The target is a bacterial HNH nuclease domain-containing protein. Its binding site combines a largely hydrophobic loop with helical segments from both ends of the chain.

Target sequence: MSKAYVSAALKRLVCNRADFACEYCLMPEISVFVPHEIDHIIAEKHGGQTNENNLALACTICNKYKGSDLASIDPMNGEIVRLYHPRRDRWREHFKLEKGEIIPLTSIARVTVKLLQINRPERVEERRLLSQANILDIP

Starting antibody Fv: VH: EVQLQQSGAELARPGASVKLSCKASGYNFTKHDMQWVKQRPGQGLEWIGAILILLNEKRYIQNFKGKATLTADKSSSTAYMQLSSLASEDSAVYYCARIWWGYALDKEDYWGQGTSVTVSS VL: DIVMTQSPASLSMAIGEKVTIRCITSTDIDDGLNWYQQKPGEPPKLLISEASKLKPGVPSRFSSSGYGTDFVFTIENMLSEDVADYYCLQIVSLPLTFGGGTKLEIK

A model of the two together, with the target as the first chain:
């Protein structure tokens, strides 16, 4: 499957808008060896467009586990629930950062945290260290 | 003003080890990586590896795995590179550098002055 | 690893002539390429970032263009002060990789 072209200008807009941090898990690009990626929030396979309103900056881990998925099963009640959308949702309404753990506050957040494996122990520990060094920002 | 100040020239025998230092000032040392570059006399530039200071994560190009060991001391804002089992091909100038990378780069590079290492029998 | 093929390896030019150096990458790097000048005994100096952005204080006779895999560095009206080694560097992924370099001399 071919991938739609994302211009250098659009990539820069997305990166700058995100302040070079993953818009799901907050990981700053400067703190990892593998560059963050431009994520089609609604995957092209599902009709997602290549424009600023459907693009987000995501770390490779979040992008890998999200893939082309739009929803997952809420572990609390078994319902199918859509994933967090960085352009339409507000991070603080869905998540809380506590000592490196990203605590879900809503069903959308629960499916997103679980599917993207945001709270694997090593990821929580990395965010804890970054938070202590005051280089982890909440949008 | 950002500065990367490297330790002085090293003369070593084959099989020995040396530890080069790079003291950083003028920026948040812990927030950034530190990179190392080799240049043999009359030769081109060769990237060795990088260290992510805060998380203490390291990346080496294959040729330097086992040869170079990168470390850092956050309290002194100093990065180190140890070269082990020195041989004649390790005779070179070694630079520390902070090269910003990724798609949205428009930041300054900073380079140390270089440290000459000479391996002689 | 991204392989950088830089040409020519050496170049002799007269004052006032146009210098052209080419850098070919093994994979698409968009505009993620820097150009450096290195004079003897000095560390490399960044001249052009992101394929075409001239750094402050660098004379306008220096320029570069390219996107994807094929990049060209140009000095219009070479001066004696431009005698140096020149390198391209890709900045999109680790390990960062340099081109083999071009030694520029006066004819």
């Amino acid at each position: 499957m071919s991938k739609a072209y994302v211009s250098a200008a659009l990539k820069r807009l997305v990166c700058n808008r995100a302040d070079f941090a993953c818009e799901y898990c907050l990981m700053p690009e400067i703190s990892v060896f593998v560059p963050h990626e431009i994520d089609h929030i609604i995957a092209e396979k599902h009709g997602g467009q290549t424009n600023e309103n459907n693009l987000a900056l995501a770390c490779t881990i979040c992008n890998k586990y999200k893939g082309s998925d739009l929803a997952s099963i809420d572990p609390m009640n078994g319902e199918i629930v859509r994933l967090y959308h960085p352009r339409r949702d507000r991070w603080r309404e869905h998540f809380k950062l506590e000592k490196g753990e990203i605590i879900p506050l809503t069903s959308i957040a629960r499916v997103t945290v679980k599917l993207l494996q945001i709270n694997r122990p090593e990821r929580v520990e990395e965010r804890r260290l970054l938070s202590q060094a005051n280089i982890l920002d909440i949008p | 003003e950002v500065q990367l100040q490297q330790s002085g020239a090293e003369l070593a025998r084959p099989g020995a080890s040396v530890k080069l230092s790079c003291k950083a000032s003028g920026y948040n040392f812990t927030k950034h990586d530190m990179q190392w570059v080799k240049q043999r006399p009359g030769q081109g530039l060769e990237w060795i590896g990088a260290i992510l200071i805060l998380l203490n994560e390291k990346r080496y190009i294959q040729n330097f795995k086992g040869k170079a060991t990168l470390t850092a001391d956050k309290s002194s804002s100093t990065a180190y590179m140890q070269l082990s089992s020195l041989a004649s091909e390790d005779s070179a100038v070694y630079y520390c550098a902070r090269i910003w990378w990724g798609y949205a780069l428009d930041k300054e590079d900073y380079w140390g002055q270089g440290t000459s290492v000479t391996v002689s029998s | 690893d991204i392989v950088m093929t830089q040409s020519p390896a050496s170049l002799s030019m007269a004052i006032g002539e146009k210098v052209t150096i080419r850098c070919i990458t093994s994979t698409d790097i968009d505009d993620g390429l820097n150009w450096y000048q290195q004079k003897p005994g000095e560390p490399p100096k960044l001249l052009i970032s992101e394929a075409s952005k001239l750094k402050p204080g660098v004379p306008s006779r220096f320029s570069s263009s390219g996107y994807g895999t094929d990049f060209v560095f140009t000095i219009e009206n070479m001066l004696s002060e431009d005698v140096a080694d020149y390198y391209c560097l890709q900045i999109v992924s680790l390990p960062l990789t340099f081109g083999g370099g071009t030694k520029l001399e006066i004819k």

Numbering is sequential along each chain. Binder residues always carry VH or VL, and the rest belong to the target. All structures and outcomes are computed rather than measured, so they may be mistaken. Each mutant is built on and compared with the best design so far, the template.

We begin with VH Leu52 to Phe, VH Arg59 to Lys and VL Asp30 to Pro. The leucine lies along Ser31, Val32 and Phe33, the arginine touches Phe33, and the aspartate pairs with Lys11. Predicted affinity is far lower than the template's. No reliable complex emerges, so loop crowding and a lost salt bridge are only guesses.

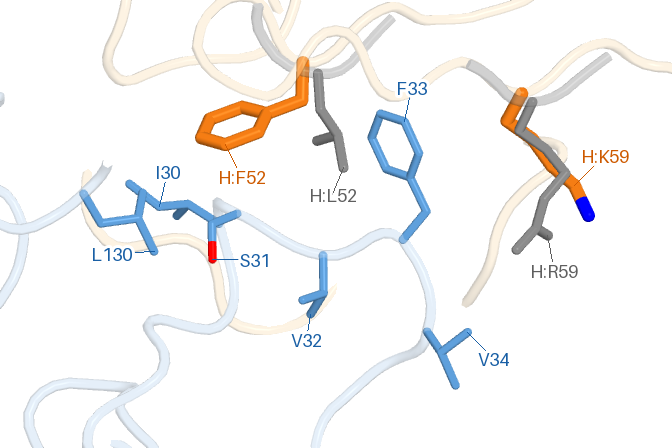
VH Leu52 to Phe and VH Arg59 to Lys near Ser31, Val32 and Phe33, with old side chains gray, new ones orange and target residues blue. These views use one predicted model apiece and draw its polar contacts as dashes; a bond that most other predictions lack is treated as absent in the text.

Next come VH Ala50 to Phe, VH Ala104 to Asp and VL Asp31 to Tyr. The alanines touch Phe33 and Phe20 respectively, and the aspartate pairs with Arg12. The takeaway is that modelled binding deteriorates sharply. The pose is too uncertain to assign blame.

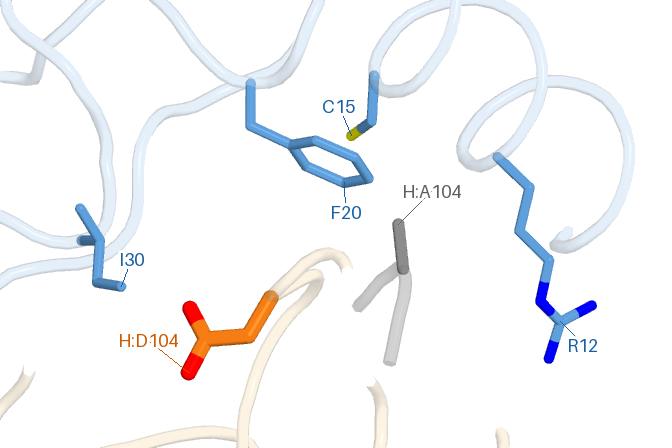
VH Ala104 to Asp, laid onto the template's pose, near Arg12, Cys15 and Phe20.

VH Lys31 to Leu, VH Leu55 to Ile and VL Leu94 to Ile alter residues touching, in order, Ile135, the Glu126/Leu129 patch and Phe33. This mutant shows reduced predicted binding. With no dependable pose, contacts cannot explain why.

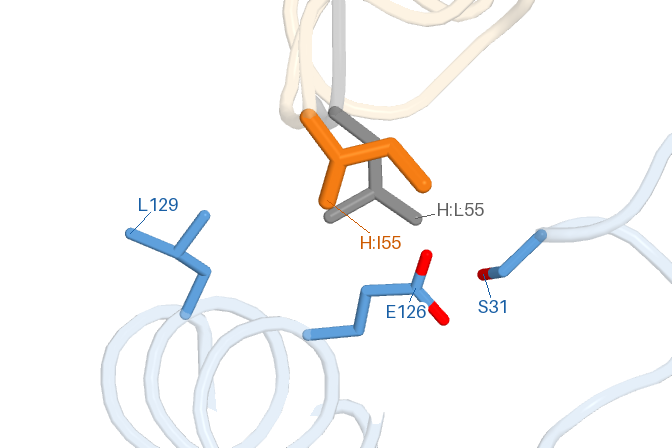
VH Leu55 to Ile beside Ser31, Glu126 and Leu129.

Now take VH Leu55 to Phe with VL Ile91 to Val. The leucine rests on Glu126 and Leu129, while the isoleucine makes no steady contact. In the model this seems to help binding, and the mutant becomes the template. The ring keeps both partners and adds Ser31 and Leu130, plausibly filling space between loop and helix. Hydrogen bonds to Arg12 and Ala8 also appear elsewhere, and neither mutation is tested alone.

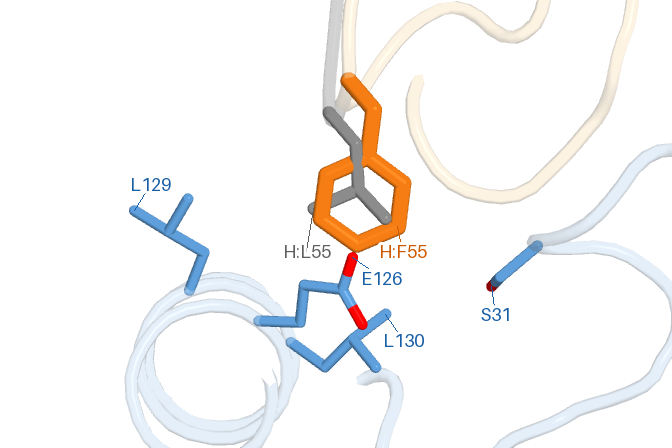
VH Leu55 to Phe among Ser31, Glu126, Leu129 and Leu130.

The next mutant carries VH His32 to Tyr, VH Glu57 to Asp and VL Val92 to Asn. The histidine touches Ile30, the glutamate Phe33, and the valine nothing consistently. Predicted affinity is higher, so all three are kept. Their partners are unchanged, leaving the gain unexplained, though tyrosine may cover Ile30 better.

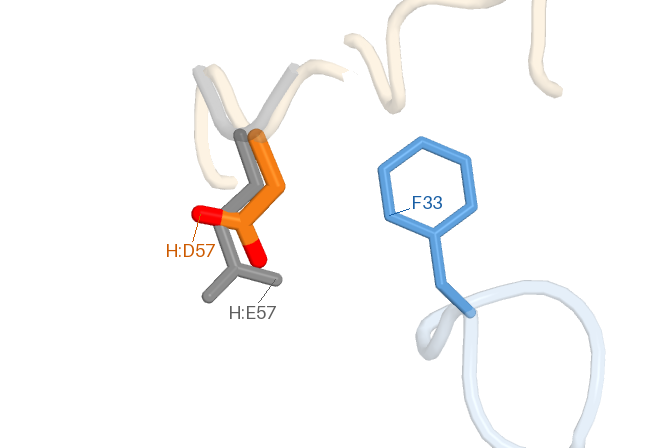
VH Glu57 to Asp next to Phe33.

VH Tyr32 to Leu, VH Leu54 to Tyr and VL Asp31 to His replace a ring on Ile30, a leucine on Leu129 and Leu130, and a salt bridge partner of Arg12. Here, computed binding deteriorates badly. No trustworthy pose results, though tyrosine might be too bulky against the helix.

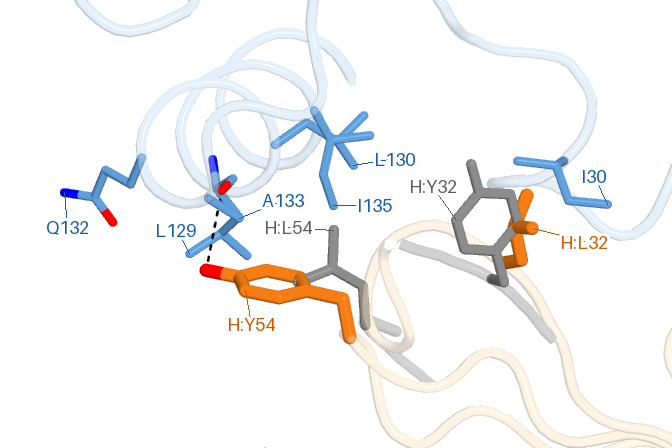
VH Leu54 to Tyr and VH Tyr32 to Leu near Ile30, Leu129 and Leu130.

Consider VH Ala50 to Trp, VH Tyr103 to Glu and VL Asp31 to Glu. The alanine meets Phe33 and the aspartate pairs with Arg12. The tyrosine lies over Ala8, Lys11 and Arg12, hydrogen bonding to Lys11 and, through its backbone, to Arg12. The mutant shows greatly reduced predicted binding and no settled pose. Both mutants with a large ring at VH position 50 fare poorly, which hints at little room beside Phe33.

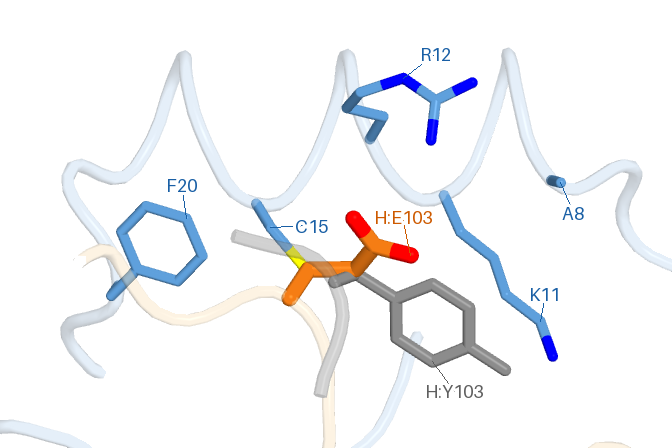
VH Tyr103 to Glu near Ala8, Lys11 and Arg12.

Then come VH Leu52 to Ile, VH Trp101 to Val and VH Asp106 to Arg. The leucine contacts Ser31 through Phe33, the tryptophan touches Phe33 and Pro35, and the aspartate has no regular partner. The combination seems to help modelled binding and is carried forward. Isoleucine keeps Val32 and Phe33, valine meets Val34 and Pro35, and arginine finds no lasting contact. The pose shifts: VH Leu54 regains Ala133, and VL Asp31 leaves Arg12 to replace VL Asp30 on Lys11. Compact branched side chains may seat the loop better, even though VH Asp57 now sits near the similarly charged Glu126.

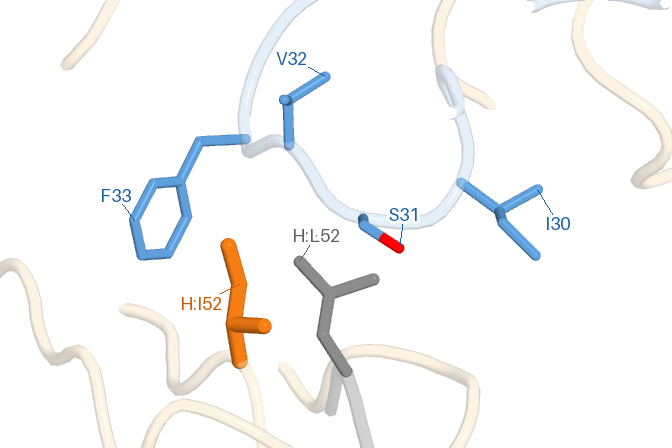
VH Leu52 to Ile against Ser31, Val32 and Phe33.

Next are VH Ile51 to Phe, VH Phe55 to Lys and VH Tyr103 to Trp. The isoleucine grazes Phe33, the phenylalanine spans Ser31, Glu126, Leu129 and Leu130, and the tyrosine touches Lys11 and Cys15. Expected affinity is far lower. The new phenylalanine only brushes Phe33, and tryptophan lies on Lys11 and Arg12. Lysine forms a salt bridge with Glu126 and a hydrogen bond to the Ser31 backbone but abandons both leucines, and VH Leu54 also loses Leu129. The polar gains probably cannot repay the lost hydrophobic burial.

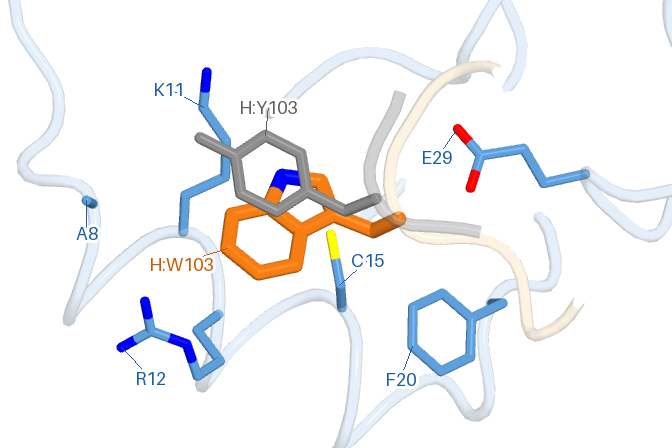
VH Tyr103 to Trp beside Lys11, Arg12 and Cys15.

VH Tyr103 to Glu and VL Leu96 to Tyr replace the ring on Lys11 and Cys15 and a leucine without steady contact. The upshot is that predicted binding deteriorates. Glutamate touches Phe20, the new tyrosine hydrogen bonds to the Phe33 backbone, and VL Glu50 loses its salt bridge with Arg12. A looser hold on the Lys11 helix may be responsible.

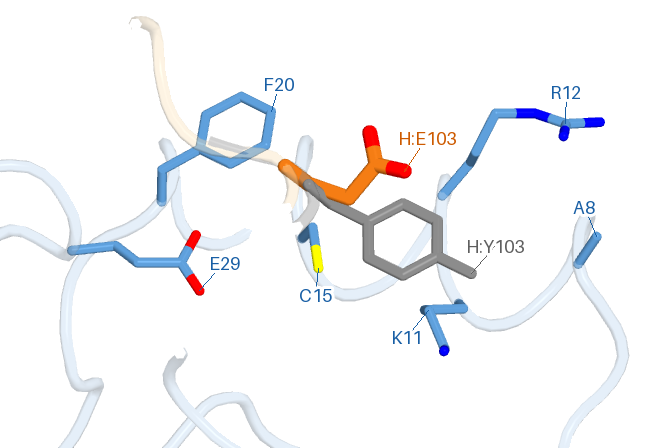
VH Tyr103 to Glu with Lys11, Cys15 and Phe20.

VH Lys107 to Ala and VL Gly32 to Tyr both change residues with no consistent target contact. The mutant shows improved computed binding and becomes the template. Tyrosine reaches Pro35, alanine remains unengaged, and VL Asp30 recovers its salt bridge with Lys11. Aromatic rings stack well on proline, which may explain the gain, although removing the lysine could contribute.

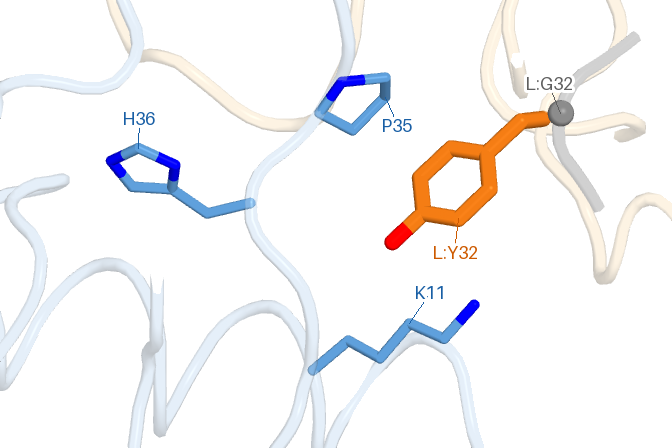
VL Gly32 to Tyr near Lys11, Pro35 and His36.

In VL Ile29 to Val with VL Lys53 to Ile, the original isoleucine has no stable partner and the lysine sits near the likewise positive Arg12. The pair seems binding-neutral in the model, so the template stays. Valine is unengaged and the new isoleucine skims Arg12. Any relief from repulsion may be offset by losing the bridge from VL Glu50 to Arg12.

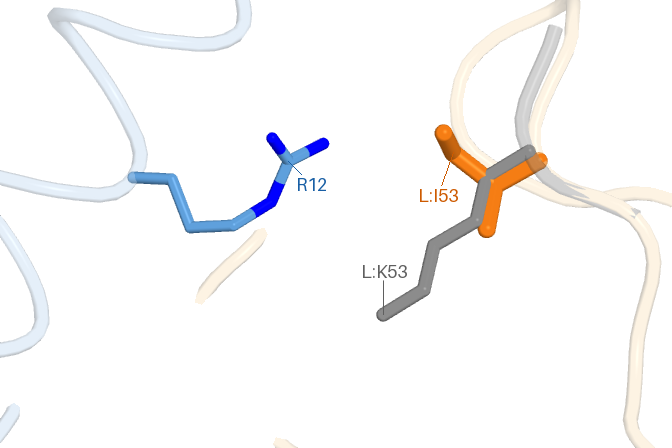
VL Lys53 to Ile beside Arg12.

VH Ile99 to Leu now joins VH Tyr103 to Glu and VL Leu96 to Tyr. Of the original residues, only the tyrosine holds the target, at Lys11, Arg12 and Cys15. Predicted affinity is lower. Glutamate pairs with Lys11 and touches Cys15 and Phe20, the new tyrosine bonds to the Phe33 backbone, and the new leucine adds no contact. Losing the ring and, again, the VL Glu50 bridge may outweigh these additions.

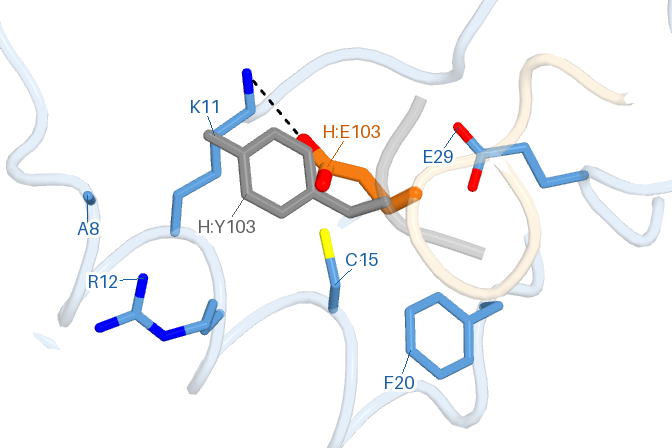
VH Tyr103 to Glu among Lys11, Cys15, Phe20 and Glu29.

Another mutant combines VH Tyr103 to Glu and VL Leu96 to Tyr with VL Leu33 to Val. Neither leucine has a steady partner, and the tyrosine covers the same helix patch. The takeaway: modelled binding deteriorates. Glutamate and tyrosine repeat the contacts just described and valine makes none, while VL Asp30 and VL Glu50 lose their salt bridges. Glutamate looks like a poor substitute for the ring, although it is never tested alone.

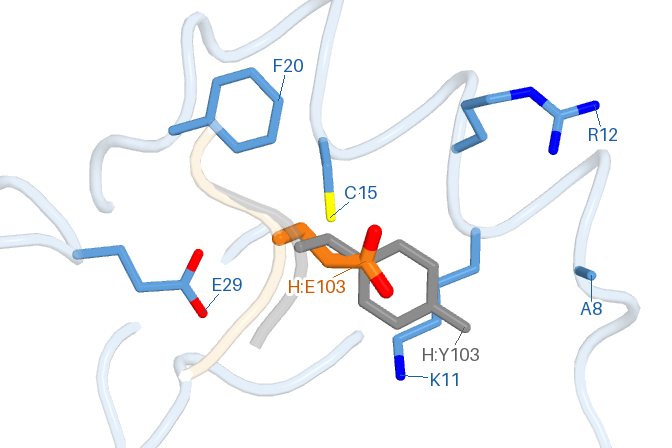
VH Tyr103 to Glu near Lys11, Arg12 and Phe20.

VH Tyr103 to Phe, VH Leu105 to Val and VL Asp31 to Leu alter that same ring, a contact with Phe20 and a salt bridge with Lys11. The mutant shows essentially unchanged predicted binding and is not kept. Phenylalanine retains Lys11, Arg12 and Cys15, valine scarcely reaches Phe20, and leucine rests on Ala8 and Lys11. The hydroxyl and this salt bridge may be dispensable, or the effects may cancel.

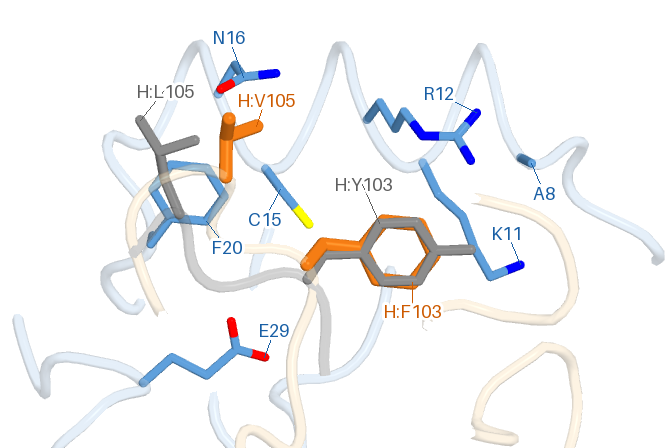
VH Tyr103 to Phe and VH Leu105 to Val near Lys11, Arg12, Cys15 and Phe20.

VH Trp100 to Ser and VL Ser52 to Asp change residues lacking steady contacts in the template. They seem neutral for computed binding and are not adopted. Serine has no partner and aspartate just grazes Arg12, suggesting both positions are peripheral.

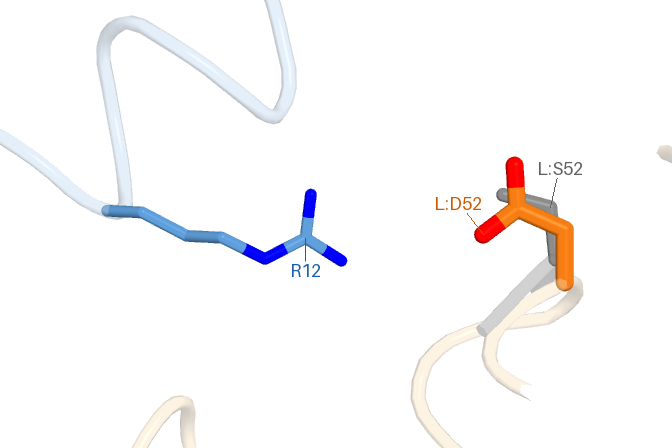
VL Ser52 to Asp next to Arg12.

The best design is therefore the template that gained VH Lys107 to Ala and VL Gly32 to Tyr. It also inherits VH Tyr32, VH Ile52, VH Phe55, VH Asp57, VH Val101, VH Arg106, VL Val91 and VL Asn92. Its interface is confidently modelled, and its predicted binding is far better than the starting Fv's.

Final sequence: VH: EVQLQQSGAELARPGASVKLSCKASGYNFTKYDMQWVKQRPGQGLEWIGAIIILFNDKRYIQNFKGKATLTADKSSSTAYMQLSSLASEDSAVYYCARIWVGYALRAEDYWGQGTSVTVSS VL: DIVMTQSPASLSMAIGEKVTIRCITSTDIDDYLNWYQQKPGEPPKLLISEASKLKPGVPSRFSSSGYGTDFVFTIENMLSEDVADYYCLQVNSLPLTFGGGTKLEIK

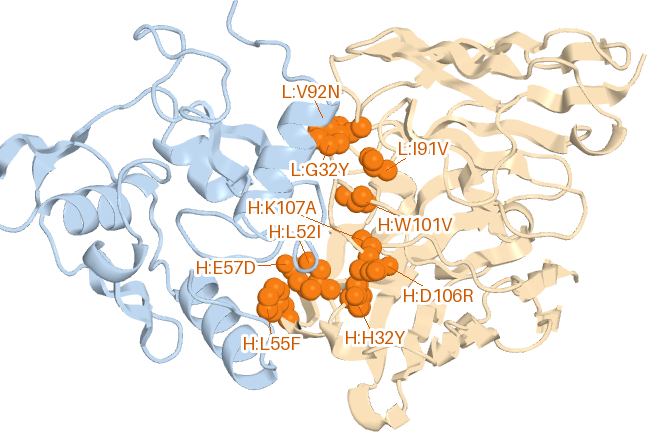
The final complex, with the target pale blue, the binder pale orange and side chains that differ from the start as orange spheres.

Overall, the predictions favor close hydrophobic coverage of the loop from Ile30 to Pro35. That means a small VH Ala50 and aliphatic VH Ile52, VH Val101 and VL Leu94 around Phe33 and Val34, with the rings of VH Tyr32 and VL Tyr32 at either end. They also favor VH Leu54 and an aromatic VH Phe55 over Leu129 and Leu130. The Lys11 helix suits tyrosine or phenylalanine at VH position 103, with acidic VL Asp30 and VL Glu50 meeting Lys11 and Arg12.

Because the mutations come in groups, the cautions are inferences: avoid large rings at VH positions 50 and 52, and avoid trading the rings at VH positions 55 and 103 for charges, even when a new salt bridge forms.